# Side-chain swaps in an antibody Fv against a cupin protein

The target was Cupin 2 conserved barrel domain protein from Cyanophyceae.

Target sequence: MVATLASPPTTSIHLPDLIQYPASGVYSRILARDAVCRSSLFCLTAGTEIDKHTAPHNATIHIVEGAGKLTFQNEARFLEAGRFITVPAQIPYAIKALSNMTFVLTHSVNI

Starting Fv, numbered sequentially along each of VH and VL: VH: QVQLVESGPEMRKPGESLKISCKTSGYSFTSYPIAWVRQLPGKGLQWMGIIEPGSEVMRYHPSVQGHVTMSTDSSLTTAYLQWSSLKASDTGIYYCARGIGEDDNGDYLDSWGQGTLVTVSS VL: DIQLTQSPDSLAVSLGERATINCKSSQSLYYGPAQKNLLAWYQHKSGQPPKLLFFWASTRASGVSDRFSGSGSGTDFTLTIDNLQAEDVALYYCQHDKDFISNFGQGTKLEIK

This is the structural model for those sequences.
């Protein structure tokens, strides 16, 4: 017997319509969420730093626009539009916006 | 002004069904999620789940998953909590509450209904 | 899921004095992408619905007296009530929302000594 949750409706969002940069820091917005997955838009004003942190669930990061730096366990990676990054649960990472930068972050429940 | 008005007290026997309601007003119903929080006799507050009106996306606490169903009716700006088969251990007070909007920085419950007393006894 | 443990379970404090309630989480509540600690405090008086006091650990909700303060980060959080008044007699709860499943602490009962 397979238990079925009600599926959310189909979502189609034109991301440029949602992008906003605050005077400083981060603007965020939930794009889609269900019982096991959440996708959110993050708009970082240039110079914003998201300090090293961990999350309990696996995540992916899709860079929509701008440039930045991602740090994994002391290794640095350049971020640019079109980058797709996987971040395993419990692995620390940090992000620095080198320009105004927007990305989509998706968290999913570990099974 | 934001208001959540819950349906009145209910008395039932074990095995019976029940649907309680939470009528909202004073804000855009589909812009904010609705949580259900209960307090069983002698216990603290227990988060049961949260539902996003319109989309009907929802998350349940494992302790109530499969036992209760949350739903909404956007045309009536009303959220519902229902049981297909009540247990005596369901006796308690049930609150609906509005979560803070769509920001990815937490759903905190800023407006609450007055609570619905549900009594389930033989 | 993330568990919250409050201390003490109950306390009695004289009018005009300070009450301190602690909340400890089993995992960090710091959500780096949003740069927030996803912890809230609620007051629950007998016969009334719960009332939001703080969110993001230290951000005061509308209509909450300056006598209340929220502090802490990561796994350790504190609610402080200065100049305790009779109307402050209530149950107090912390709540997190960092995971797909939220939880409340077990609650702390505050009484007048």
């Amino acid at each position: 017997m397979v238990a079925t949750l009600a599926s959310p409706p189909t979502t189609s969002i034109h991301l440029p319509d949602l992008i906003q940069y605050p005077a400083s820091g981060v603007y965020s917005r939930i794009l889609a969420r269900d019982a096991v997955c959440r996708s959110s838009l993050f708009c970082l004003t240039a110079g914003t730093e998201i300090d090293k942190h961990t999350a309990p669930h696996n995540a992916t990061i899709h860079i929509v626009e701008g440039a930045g730096k991602l740090t994994f366990q002391n290794e640095a990676r350049f971020l640019e539009a079109g980058r797709f990054i996987t971040v395993p649960a419990q692995i620390p990472y940090a992000i620095k916006a080198l320009s105004n930068m927007t990305f989509v972050l998706t968290h999913s429940v570990n099974i | 002004q934001v208001q959540l008005v819950e349906s009145g007290p209910e008395m039932r026997k074990p095995g019976e069904s029940l649907k309680i309601s939470c009528k909202t007003s004073g804000y855009s119903f589909t812009s904010y999620p609705i949580a259900w929080v209960r307090q069983l006799p002698g216990k603290g507050l227990q988060w049961m789940g949260i539902i996003e009106p319109g989309s009907e996306v929802m998350r349940y606490h494992p302790s109530v998953q499969g036992h209760v169903t949350m739903s909404t009716d956007s045309s009536l700006t009303t959220a519902y909590l229902q049981w297909s088969s009540l247990k005596a251990s369901d006796t308690g007070i049930y609150y609906c509450a509005r979560g803070i909007g769509e920001d990815d920085n937490g759903d905190y419950l800023d407006s609450w209904g007055q609570g619905t007393l549900v009594t389930v006894s033989s | 899921d993330i568990q919250l443990t409050q201390s003490p379970d109950s306390l009695a404090v004289s009018l005009g004095e300070r009450a301190t309630i602690n909340c400890k989480s089993s995992q960090s509540l710091y959500y780096g992408p949003a740069q927030k600690n996803l912890l809230a405090w609620y007051q629950h008086k007998s016969g009334q619905p719960p009332k939001l006091l703080f969110f993001w650990a230290s951000t005061r909700a509308s209509g909450v007296s300056d006598r209340f303060s929220g502090s802490g980060s990561g796994t350790d959080f504190t609610l402080t009530i200065d100049n305790l008044q009779a109307e402050d007699v209530a149950l107090y709860y912390c709540q997190h929302d960092k995971d797909f499943i939220s939880n409340f602490g077990q609650g702390t009962k505050l009484e007048i000594k």

No measurements underlie these structures or outcomes; all are predictions.

## Variant 1

Once VH Asp107Glu + VL Tyr30Glu + VL Pro33Leu was introduced, predicted binding weakened. No reliable complex emerged. Originally, VH Asp107 formed a salt bridge with target Arg33, VL Pro33 lay against target Phe42, His53 and Leu105, and VL Tyr30 had no stable contact. A longer acid or the loss of proline's rigid ring may have spoiled the fit.

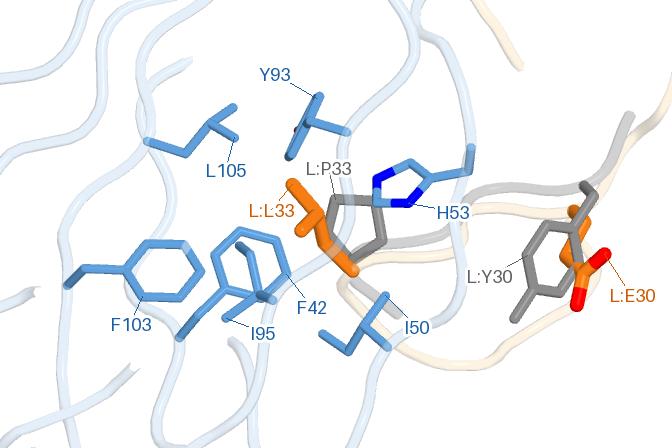
VL Pro33Leu + VL Tyr30Glu near target Phe42, His53 and Leu105, with old side chains gray, new ones orange and target residues blue. The close-ups each come from a single predicted structure, whose polar contacts are dashed; the description keeps to bonds found in a majority of the models.

## Variant 2

Relative to the starting design, VH Gly106Ser + VL Ala34Glu gave a poorer predicted binder. Its placement was uncertain. VH Gly106 had lacked a stable contact, while VL Ala34 had grazed target Phe42, where a charge may be unwelcome.

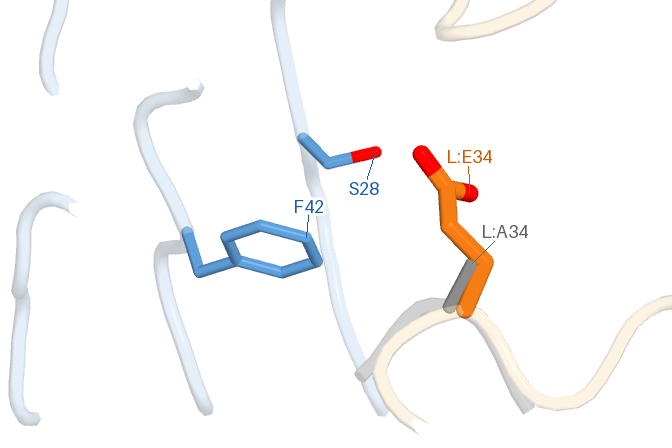
VL Ala34Glu near target Ser28 and Phe42.

## Variant 3

With VH Asp104Thr + VH Gly106Ser + VL Lys98Tyr, the Fv was predicted to grip more tightly, becoming the best design so far. In CDR-L3, VL Tyr98 rested on target Pro56, whereas lysine had only brushed target Thr54. VH Thr104 gave up aspartate's contacts with target Ile30, Arg38, Ser40 and Phe42, including a salt bridge, but VH Asn105 took over hydrogen bonding to target Ser40. Together with the aromatic packing on proline, this may have outweighed the losses. VH Ser106 made no lasting contact.

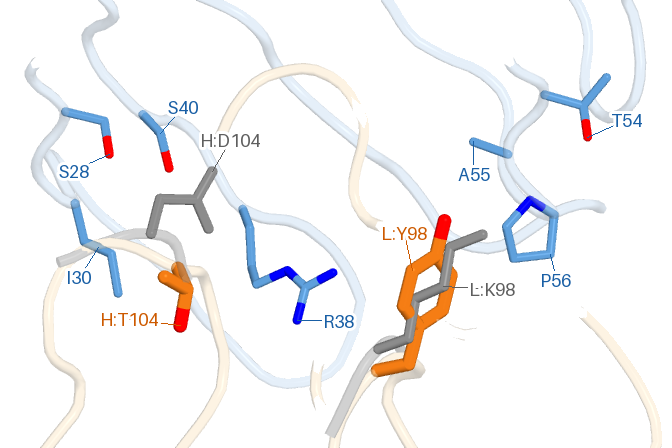
VH Asp104Thr + VL Lys98Tyr near target Arg38, Ser40 and Pro56.

## Variant 4

Adding VH Ser55Asn + VH Tyr108Phe + VL Leu38Gly produced a tighter predicted binder, and all three swaps were kept. In CDR-H2, VH Asn55 lay against target Pro9, whereas serine had skimmed target Ser7. Neither of the other positions held a stable contact before or after. Elsewhere, VH Glu52 and VH Glu102 gained packing against target Arg33 and Ile30, respectively, and VH Asn105 gained a hydrogen bond to target Ser28, suggesting better-seated loops.

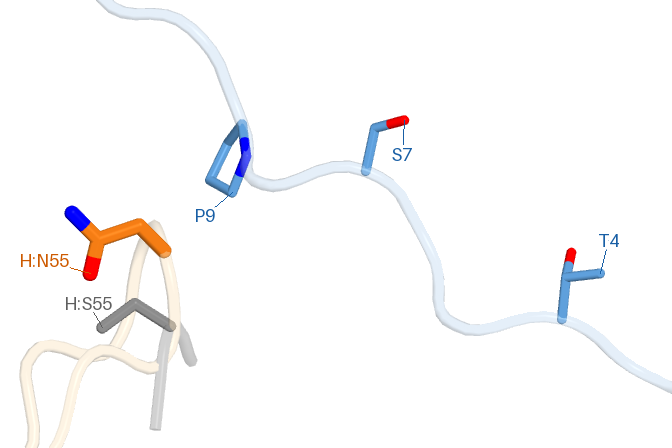
VH Ser55Asn near target Ser7 and Pro9.

## Variant 5

Against the best design so far, VH Asn55Arg + VH Glu102Met + VL Phe100Val made a poorer binder in the model. VL Phe100 had spanned target Ala35 to Arg38, His57 and His107 to Val109; the smaller valine reached only target Val109. VH Met102 kept the backbone hydrogen bond with target Ile30 but lost the salt bridge to target Arg29. A new hydrogen bond from VH Arg55 to target Thr11 apparently could not compensate.

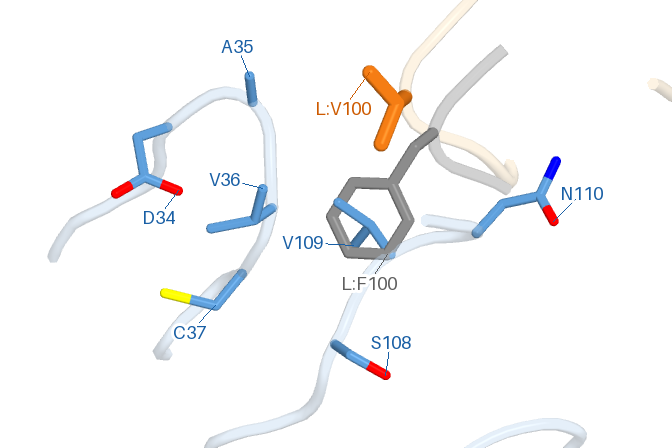
VL Phe100Val near target Val36, Cys37 and Val109.

## Variant 6

After VH Ser106Leu + VH Asp107Gln + VL Phe100Asn, the expected grip was far looser. The complex could not be modelled confidently. Neutral glutamine could not reproduce the salt bridge to target Arg33, and small, polar asparagine probably suited phenylalanine's broad site poorly. Leucine may also have crowded target Ile30 and Arg38, which VH Ser106 had lightly touched.

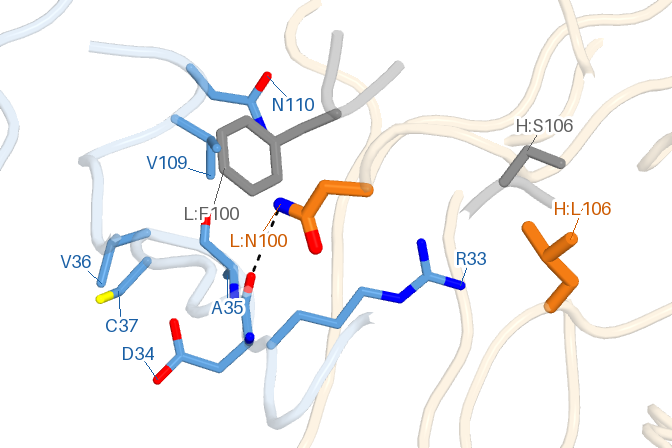
VL Phe100Asn + VH Ser106Leu with target Arg33, Val36 and Val109.

## Variant 7

Once VH Arg59Gly + VL Tyr30Gln was introduced, predicted binding became far weaker. No dependable binding geometry was found. VH Arg59 had leaned on target Ala35 despite the nearby positive charge of target Arg33, and VL Tyr30 had grazed target His53. Lost packing may have cost more than relieving the repulsion gained.

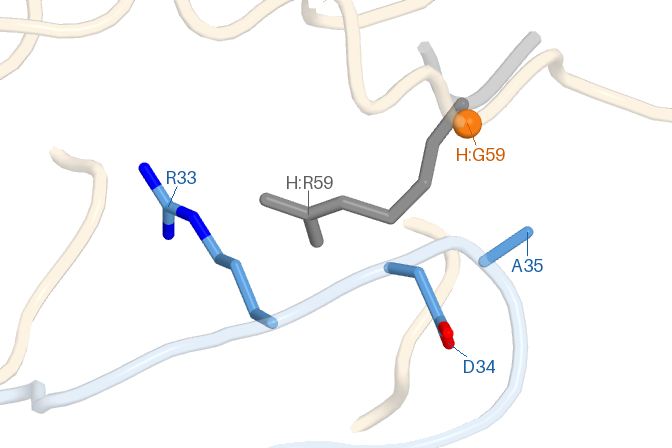
VH Arg59Gly near target Arg33, Asp34 and Ala35.

## Variant 8

Compared with the best design so far, VH Glu102Gln + VH Thr104Leu + VH Asp107Tyr yielded a much poorer predicted binder. Its contacts remained unresolved. The swaps removed the CDR-H3 acids paired with target Arg29 and Arg33, plausibly eroding charge complementarity, and put a bulkier side chain where VH Thr104 had just reached target Ser28.

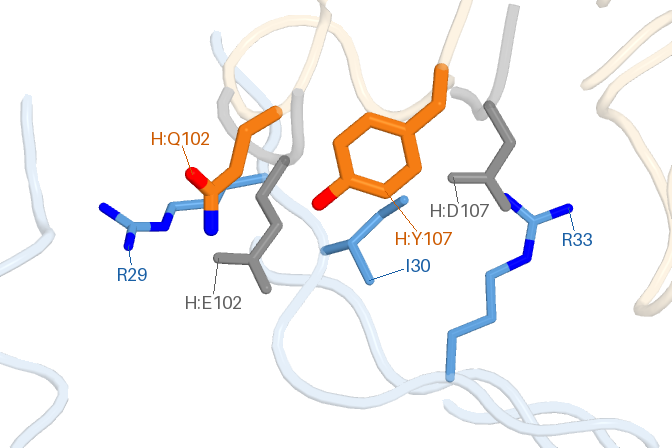
VH Glu102Gln + VH Asp107Tyr near target Arg29, Ile30 and Arg33.

## Variant 9

With VL Pro33Leu + VL Phe100Val, the Fv was predicted to hold the target far more loosely. It could not be placed reliably. Both replacements were hydrophobic, which suggested that the target surfaces around Phe42 and Val109, previously covered by proline and phenylalanine, required a particular shape at one or both sites.

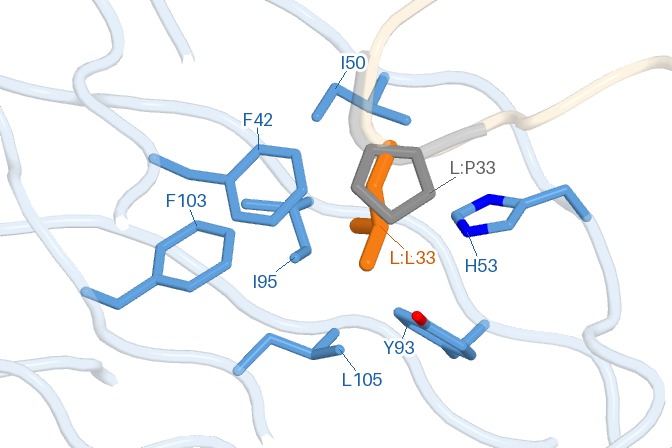
VL Pro33Leu near target Phe42, His53 and Leu105.

## Variant 10

Introducing VH Arg59Phe + VH Asn105Gln left a far weaker computed binder. VH Asn105 had hydrogen-bonded to target Ser28, Arg38 and Ser40; glutamine, one methylene longer, kept only the last of these bonds. VH Phe59 still met target Ala35, without the charge repulsion. VH Glu102 also lost its hold on target Ile30, and VL Phe100 left target His57, perhaps because the loops had shifted.

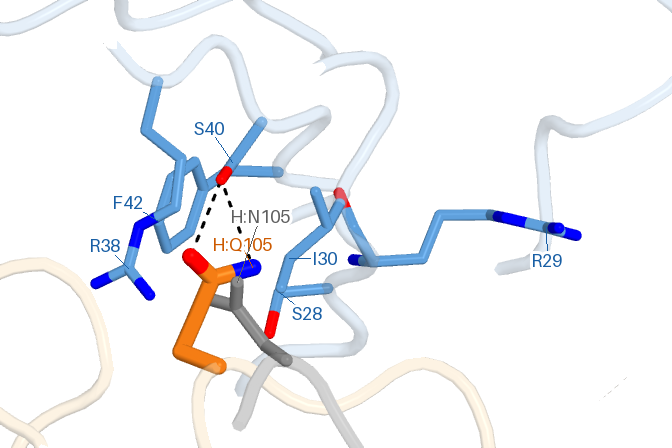
VH Asn105Gln near target Ser28, Arg38 and Ser40.

## Variant 11

Relative to the best design so far, VH Asn55Gly + VL Gly32Asp + VL Phe100Tyr made a much poorer predicted binder. VL Tyr100 hydrogen-bonded to the backbone of target Cys37, but its packing shrank to target Ala35 and Val109, possibly because accommodating the hydroxyl displaced the ring. VH Gly55 lost target Pro9, and VH Glu52 lost its packing against target Arg33. VL Asp32 pressed against target His53, which glycine had only brushed, while VL Pro33 lost that contact.

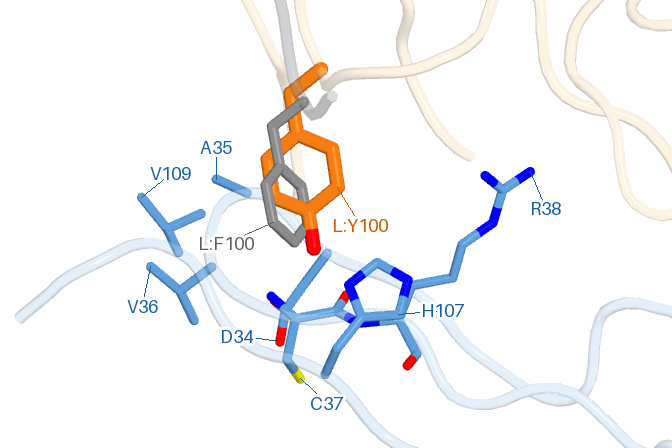
VL Phe100Tyr near target Ala35, Cys37 and Val109.

## Variant 12

Once VL Tyr31Asp + VL Gln35Glu + VL Phe100Ile was made, the modelled grip loosened greatly. No trustworthy complex resulted. VL Tyr31 had covered target Phe42, while VL Gln35 had touched target Val26 and hydrogen-bonded to the backbone of target Glu49. Losing two aromatic rings and an amide donor could account for the decline.

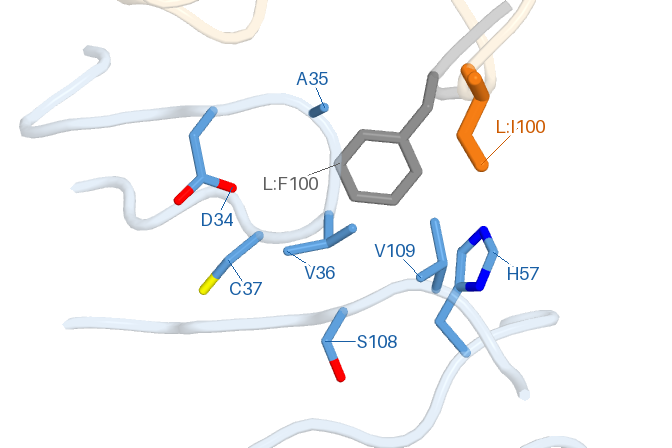
VL Phe100Ile, superimposed on the earlier design's pose, near target Val36, His57 and Val109.

## Variant 13

With VH Gly99Arg + VL Ile101Ser introduced, the Fv became a tighter predicted binder, and both swaps were carried forward. Neither position had contacted the target steadily, and afterwards only VH Arg99 grazed target Ile30. VH Thr104 gained a hydrogen bond to the backbone of target Ser28 and packing against target Arg29, while VH Arg59 settled against target Arg33. However, VH Glu52 and VH Glu102 lost their salt bridges. The benefit was probably indirect, and the contacts did not fully explain it.

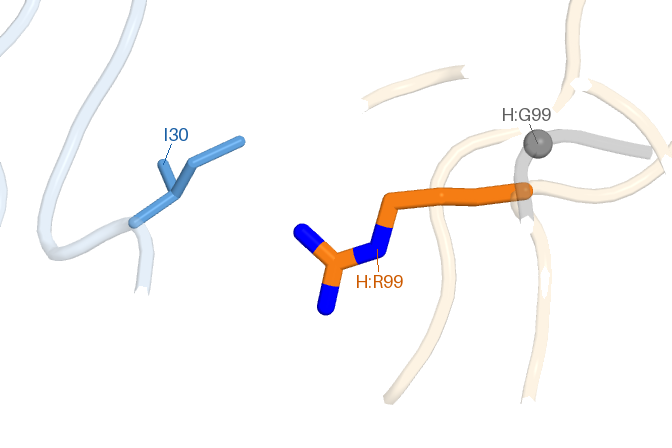
VH Gly99Arg near target Ile30.

## Variant 14

Against this new best design, VH Arg59Met + VH Asn105Tyr + VL Pro33Val gave a far poorer predicted binder. Its orientation was uncertain. Tyrosine was probably too large for asparagine's hydrogen-bond network with target Ser28, Ile30, Arg38 and Ser40. The other swaps may have disturbed packing along target Arg33 to Ala35 and around target Phe42.

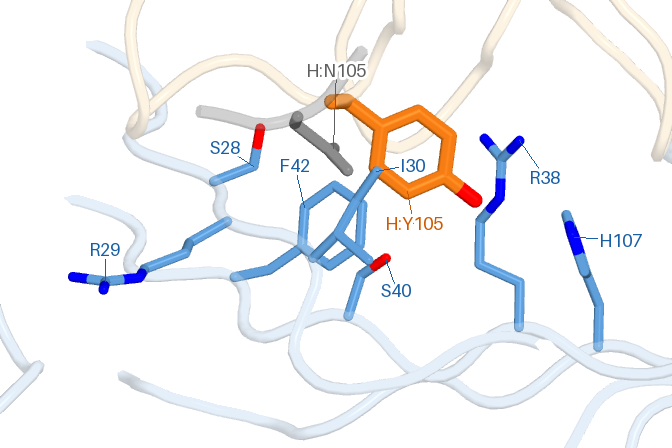
VH Asn105Tyr near target Ser28, Ile30, Arg38 and Ser40.

## Final design and target preferences

Variant 13 was best overall, with far better predicted binding than the start and a moderately confident interface. It carried VH Ser55Asn + Gly99Arg + Asp104Thr + Gly106Ser + Tyr108Phe and VL Leu38Gly + Lys98Tyr + Ile101Ser.

Final sequence: VH: QVQLVESGPEMRKPGESLKISCKTSGYSFTSYPIAWVRQLPGKGLQWMGIIEPGNEVMRYHPSVQGHVTMSTDSSLTTAYLQWSSLKASDTGIYYCARRIGEDTNSDFLDSWGQGTLVTVSS VL: DIQLTQSPDSLAVSLGERATINCKSSQSLYYGPAQKNGLAWYQHKSGQPPKLLFFWASTRASGVSDRFSGSGSGTDFTLTIDNLQAEDVALYYCQHDYDFSSNFGQGTKLEIK

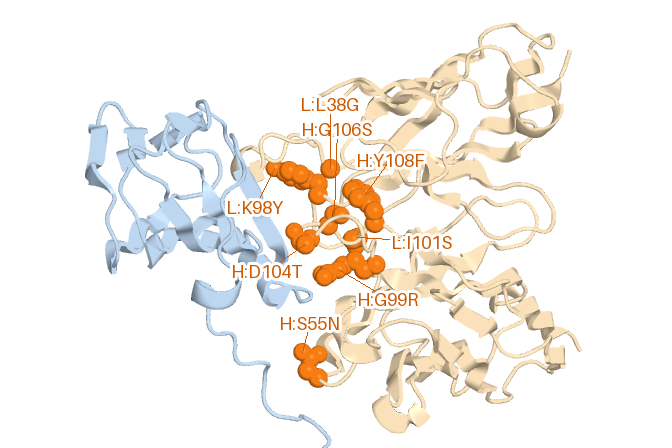
The final complex, with the target pale blue, the binder pale orange and side chains differing from the start as orange spheres.

Because no swap was tested alone, individual preferences remained inferences. In VL, the predictions favored shaped, largely nonpolar surfaces: Phe100 across target Val36, His57 and Val109, Pro33 and Tyr31 on target Phe42, and Tyr98 on target Pro56. In VH, they favored short hydrogen-bonding side chains, Thr104 and Asn105, along the target strands bearing Ser28, Arg38 and Ser40. They also favored VH Asp107 opposite target Arg33, with VH Arg59 packed alongside despite its charge.

The predictions disfavored every combination that replaced VL Phe100, VL Pro33, VH Arg59, VH Asn105 or VH Asp107. At these positions they argued against even conservative changes, such as adding a hydroxyl to the aromatic ring or lengthening the amide or acid.